The target is a CBM6 domain-containing protein from the Terrabacteria group.

Target sequence: MPVVSDFITILADTQQRTVESPNGLTITQGFDTGGRHSPGTAYISFMVRGLTSGDPNVFVNDTNVGNLFRNDGNWQTQTVTLAGSVLNNGNNVLRISSVPGDSFDVRSVICHFHQDV

Starting minibinder sequence: SKYPFEIIDARILKLIDNKGEPYELVELVIKIDGEEFYYEVDLRREGENEYEVINGPQGDPIPDSVTEEEIIEGAIEYLEENPDVETIDPFN

All structures and effects on binding described here are computed by a model, not measured.

## Design 1: L15D

Leu15, in the binder's first strand, rests against target Val93 and Arg95. Changing it to aspartate is predicted to be harmful, and the starting design remains the current lead. The model finds no reliable pose. Although aspartate could pair with arginine, this site probably needs a nonpolar side chain to cover the valine.

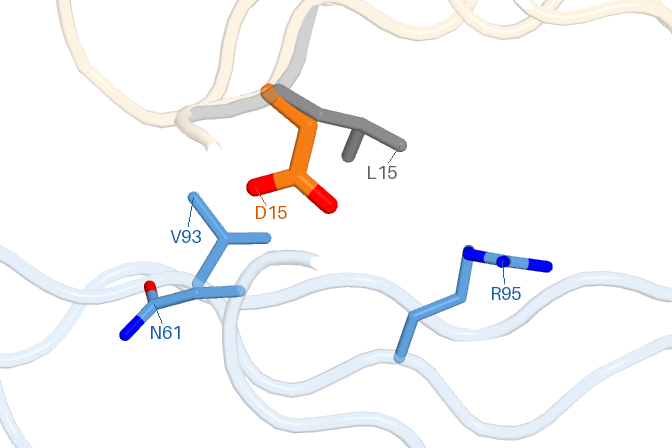
L15D overlaid on the earlier pose, with the old side chain in gray, the new one in orange, and target Asn61, Val93 and Arg95 in blue. Dashes in these pictures mark polar contacts in a single prediction; the text goes by what most predictions agree on, which may be fewer bonds.

## Design 2: F91K

Lysine replaces binder Phe91, a loop residue lying against target Gly30, Asn91 and Val93. The modelled interaction gets weaker, and the change is dropped. No convincing complex forms, perhaps because a flexible, charged chain cannot reproduce the ring's broad packing surface.

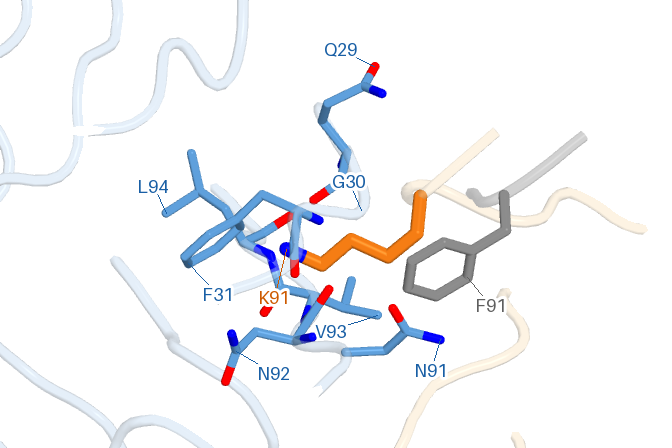
F91K overlaid on the earlier pose, near target Gly30, Asn91 and Val93.

## Design 3: L15F

Binder Leu15, which touches target Val93 and Arg95, now becomes phenylalanine. This is predicted to diminish binding, so leucine stays. The binder's placement is uncertain, but together with L15D the result suggests that size and shape matter here as well as hydrophobicity.

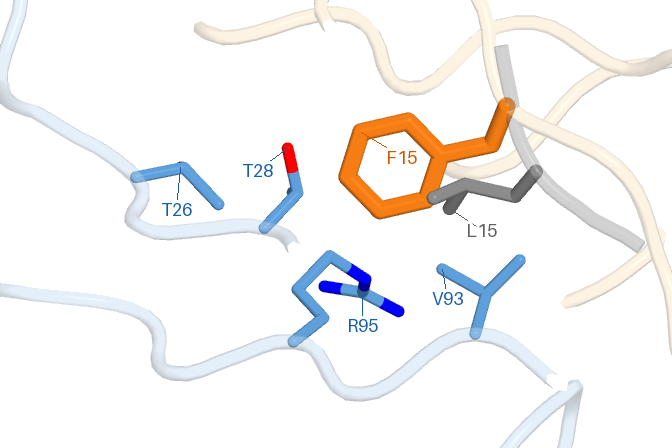
L15F beside target Thr26, Thr28, Val93 and Arg95.

## Design 4: G59Y

Gly59, in a binder loop with no consistent target contact, is changed to tyrosine. The modelled interaction gets stronger, and this design becomes the current lead. The new ring only grazes target Ser98 and Pro100. Replacing glycine may also stiffen the loop, since such light contact hardly explains the gain.

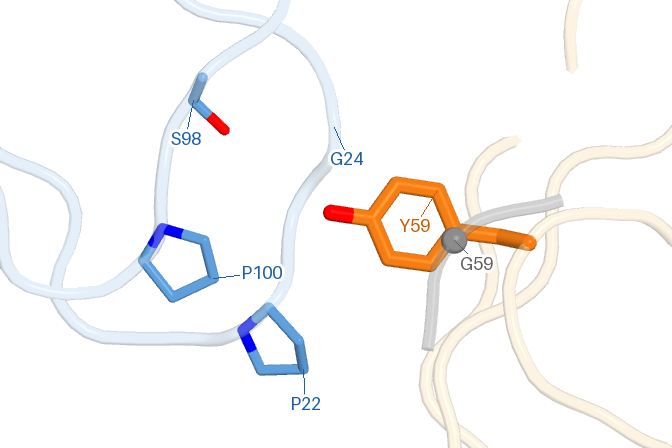
G59Y with target Pro22, Gly24, Ser98 and Pro100.

## Design 5: L13H

Histidine replaces Leu13, a first-strand binder residue that just brushes target Arg95 in the current lead. The change is predicted to be harmless but brings no advantage, and it is not kept. His13 lies against target Thr26 and Thr28 and hydrogen-bonds to the latter. That bond may merely repay the cost of removing water from the polar groups.

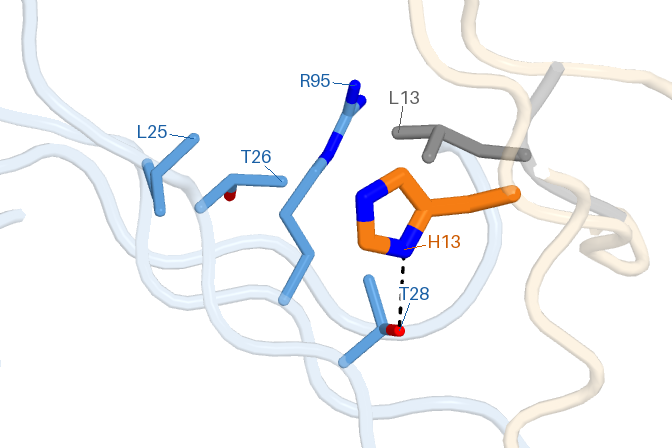
L13H near target Thr26, Thr28 and Arg95.

## Design 6: R11E, I16V, N18L and G20V

Binder Arg11 lightly touches target Leu25, and binder Ile16 sits against target Asn91 and Val93. The binder's Asn18 hydrogen-bonds to target Asp62 and Thr63, and its Gly20 backbone to target Asn88. Changing all four is predicted to be very harmful, and the set is discarded. No dependable pose emerges. Lost hydrogen bonds or strain from replacing glycine could be responsible, but no single change can be blamed.

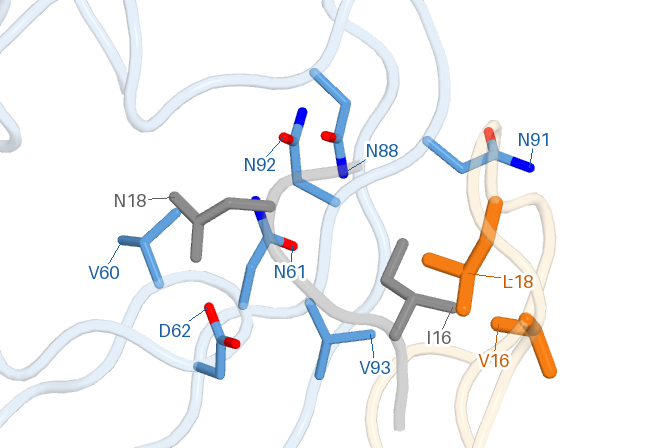
N18L and I16V overlaid on the earlier pose, near target Asp62, Asn88, Asn91 and Val93.

## Design 7: F91M

Methionine takes the place of binder Phe91, which covers target Gly30, Asn91 and Val93. Predicted binding diminishes, and the current lead stands. Of those partners, Met91 keeps only Val93, although binder Tyr59 gains a hydrogen bond to the backbone of target Ser98. Since both lysine and methionine fall short, the flat ring itself probably matters.

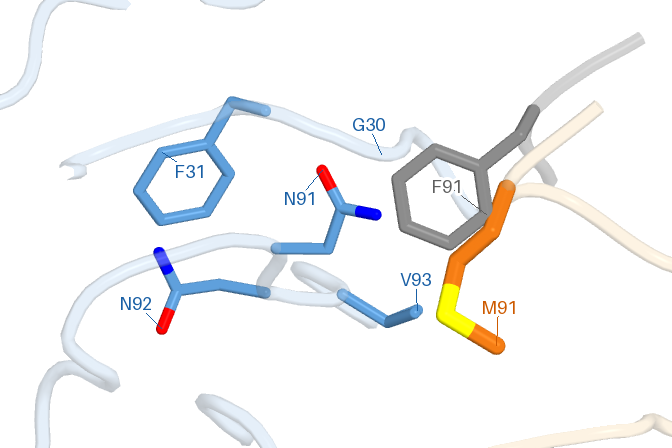
F91M beside target Gly30, Asn91 and Val93.

## Design 8: Y23K

Tyr23, in the binder's second strand, leans on target Asp62 and is changed to lysine. The modelled interaction is essentially unchanged, so tyrosine is retained. Lys23 forms a salt bridge with the same aspartate, apparently an even trade for the ring's packing.

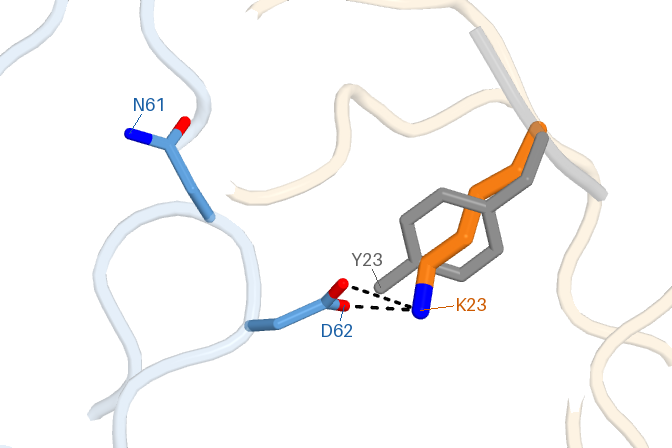
Y23K with target Asn61 and Asp62.

## Design 9: Y38H

Tyr38, in the binder's third strand, contacts target Asn23. With histidine in its place, the modelled interaction gets much weaker, and the change is rejected. The model cannot settle on a pose. The smaller, more polar ring may lack the reach and surface to engage this target loop.

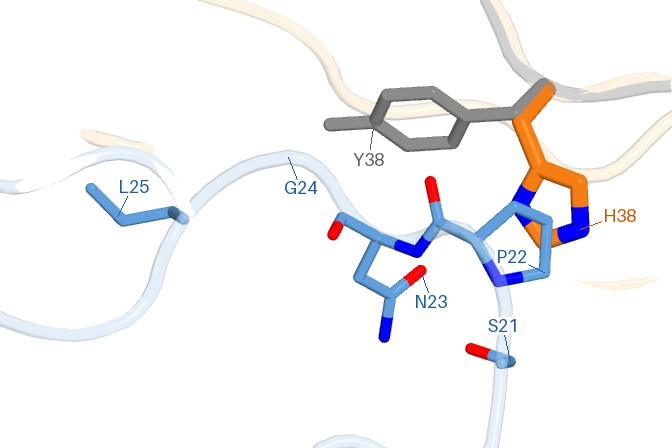
Y38H overlaid on the earlier pose, near target Pro22, Asn23 and Gly24.

## Design 10: L13H, K14L, N55R and D60Y

Binder Leu13 only skims target Arg95, while binder Lys14, Asn55 and Asp60 have no stable target partners. The four changes together are predicted to boost binding, and all pass into the current lead.

His13 again meets target Thr26 and hydrogen-bonds to target Thr28, whereas Leu14 makes no lasting contact. Arg55 lies on target Phe59 and hydrogen-bonds to the backbone of target Asp62, despite the like charge of target Arg95 nearby. Tyr60 rests on target Pro100, a common pairing of rings. Because L13H alone is neutral, the wider footprint from Arg55 and Tyr60 is a plausible cause, though neither is tested alone.

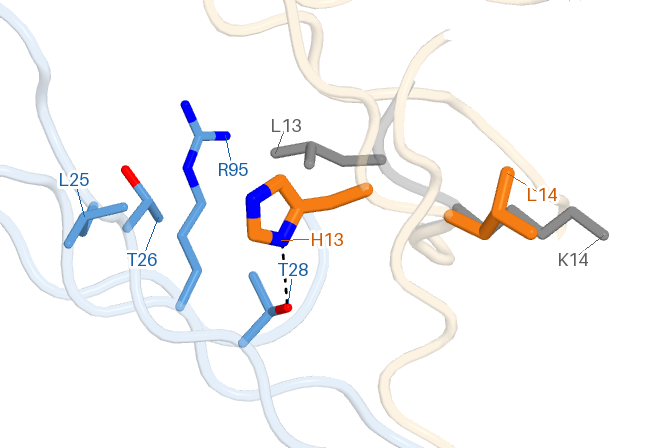
L13H and K14L, with target Thr26, Thr28 and Arg95.

## Design 11: K19Q, Y23M, E27D and F91V

Binder Lys19 grazes target Asn88, binder Tyr23 engages target Asn61 and Asp62, and binder Glu27 hydrogen-bonds to target Thr26. Binder Phe91 covers target Gly30 and Asn91 through Val93. The combination is predicted to diminish binding sharply and is dropped. It yields no trustworthy pose. Losing the ring at position 91 fits the earlier setbacks, but the shorter acid at 27 or the other changes may contribute.

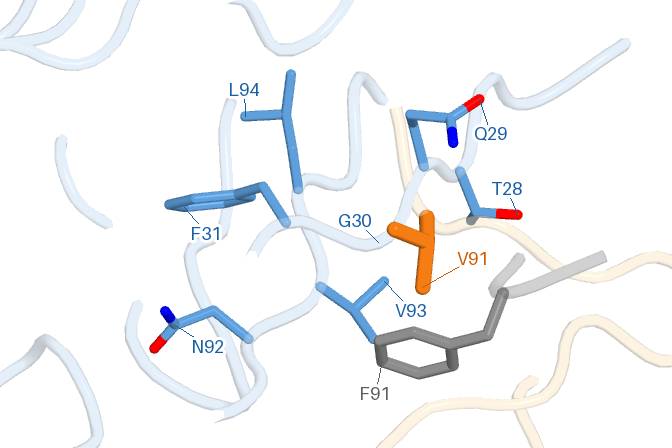
F91V overlaid on the earlier pose, near target Gly30, Asn92 and Val93.

## Design 12: R11M, N18F, L25V and E27Q

Binder Arg11 touches target Leu25, and binder Asn18 hydrogen-bonds to target Asn61, Asp62 and Thr63. The binder's own Leu25 contacts target Thr26 and Arg95, and its Glu27 bonds to that threonine's side chain and backbone. These changes are predicted to be harmful, and none is kept.

Met11 shifts to target Asn23, and Phe18 retains only the backbone bond to target Asp62. Val25 loses target Thr26, while Gln27 holds only that residue's side chain. A thinner hydrogen-bond network is a likely cause, although the individual effects cannot be separated.

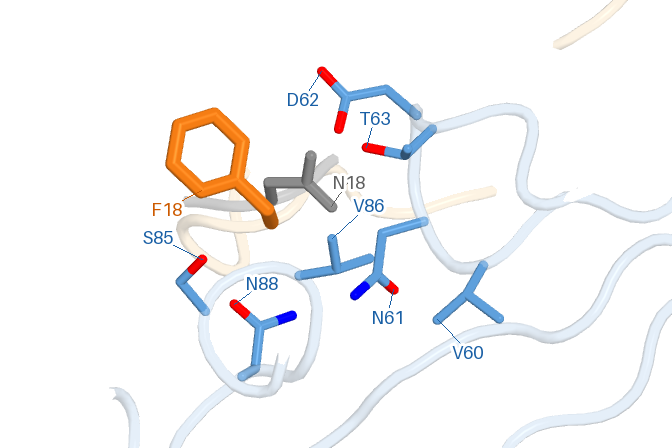
N18F near target Asn61, Asp62, Thr63 and Val86.

## Design 13: T87I

Thr87, a binder loop residue without persistent target contact, becomes isoleucine. The change is predicted to be helpful and joins the current lead. Ile87 has no steady partner on the target either. Elsewhere, binder Tyr59 gains contact with target Asn57, and binder His13 loses target Thr26. The contacts do not clearly explain the benefit, which may be indirect.

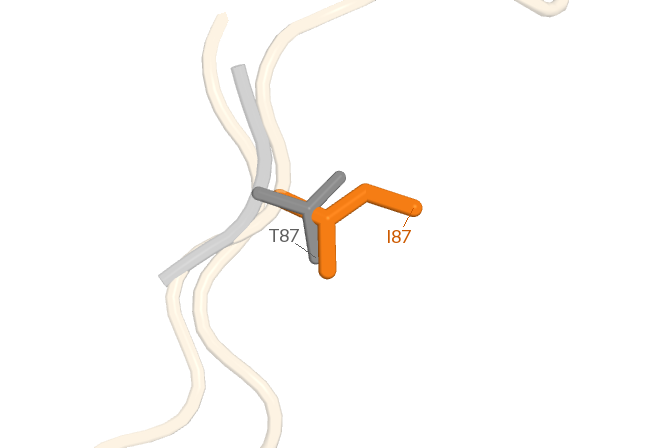
T87I, with no target residue close enough to be drawn.

## Design 14: R11I, H13L, E40Q and R55K

Binder Arg11 touches target Asn23, and binder His13 hydrogen-bonds to target Thr28. Binder Glu40 forms a salt bridge with target Arg95 and bonds to target Thr26 and Ser97, while binder Arg55 spans target Phe59 and Asp62. With all four replaced, the modelled interaction gets far weaker, leaving the current lead in place.

Ile11 moves to target Leu25, and Leu13 contacts target Thr28 and Arg95 without a hydrogen bond. Gln40 makes only a hydrogen bond to that arginine. Lys55 pairs with target Asp62 but leaves target Phe59. Neutralizing binder Glu40 may be costly, though this design does not isolate it.

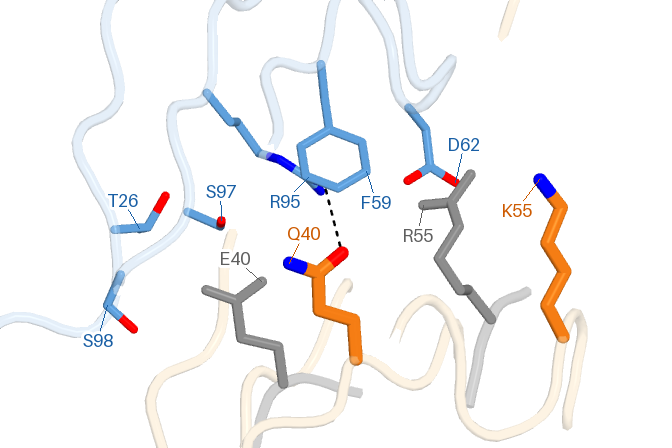
E40Q and R55K among target Thr26, Phe59, Asp62, Arg95 and Ser97.

## Design 15: R11H, Y38L, I88V and F91S

Binder Tyr38 now lies against target Gly24, Ser98 and Pro100 and hydrogen-bonds to target Thr26. Binder Arg11 meets target Asn23, binder Ile88 brushes target Thr28, and binder Phe91 covers target Gly30, Asn91 and Asn92. Predicted binding falls steeply, and the changes are abandoned. No reliable complex emerges. The loss of two rings, each sensitive to replacement on its own, is the probable reason.

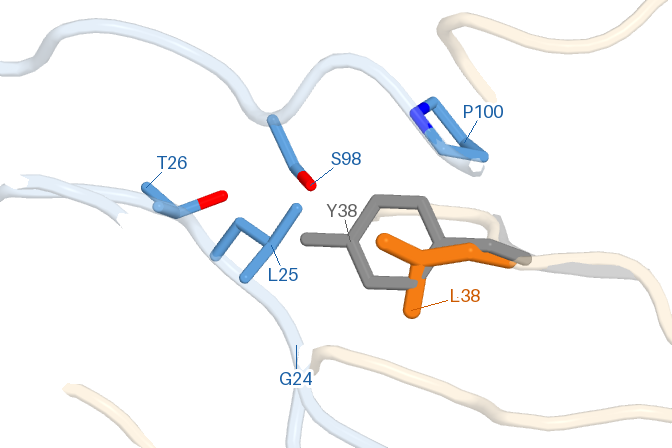
Y38L overlaid on the earlier pose, near target Gly24, Thr26, Ser98 and Pro100.

## Design 16: E36K

Lysine replaces Glu36, a third-strand binder residue with no regular target contact. The modelled interaction gets weaker, so glutamate stays. Lys36 reaches target Pro22, and binder Ile16 and Phe91 regain target Val93, while binder Tyr59 loses target Asn57. These mixed shifts leave the result unexplained, although the charge reversal may play a part.

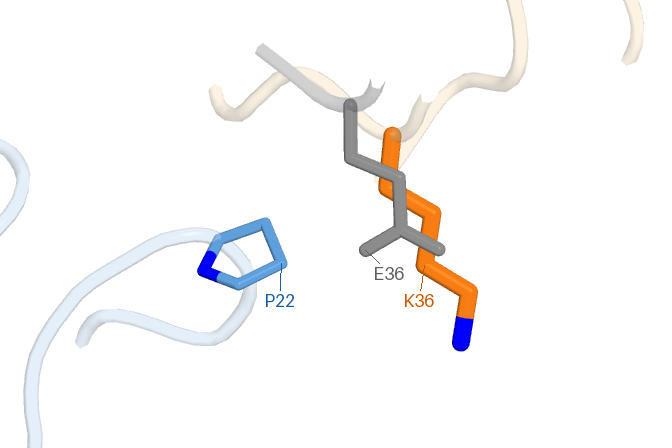
E36K beside target Pro22.

## What the predictions favor

The best design overall is Design 13, which carries L13H, K14L, N55R, G59Y, D60Y and T87I. Its interface is modelled with confidence, and its predicted binding is far better than that of the starting design.

Final sequence: SKYPFEIIDARIHLLIDNKGEPYELVELVIKIDGEEFYYEVDLRREGENEYEVIRGPQYYPIPDSVTEEEIIEGAIEYLEENPDVEIIDPFN

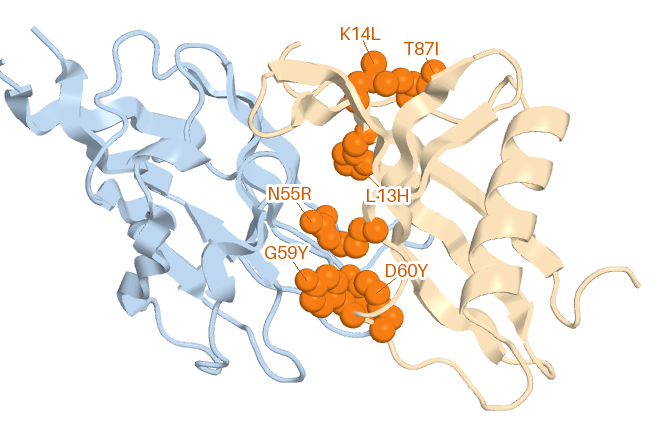
The final complex, with the target in pale blue, the binder in pale orange and the side chains that differ from the start as orange spheres.

The predictions most clearly favor three binder side chains: leucine at 15 against target Val93, tyrosine at 38 between target Gly24 and Pro100, and phenylalanine at 91 over target Gly30 and Asn91. Tyrosine at binder position 59 helps on its own and ultimately reaches target Asn57, Phe59 and Asn64. Isoleucine at binder position 87 also helps, without a steady contact. Binder His13, Arg55 and Tyr60 add contacts, but their benefit is seen only in a group of changes.

Polar contacts surround this packing, with support that comes only from combined changes. The favored binder has asparagine at 18 for the target's Asn61 to Thr63 stretch, glutamate at 27 for target Thr26, and glutamate at 40 for target Arg95. Binder position 23 accepts either tyrosine or lysine beside target Asp62.

Within the binder, the predictions argue against an acid or a bulky ring at 15, histidine at 38, a non-aromatic residue at 91 and lysine at 36, and against sets of changes that strip away these hydrogen bonds and salt bridges.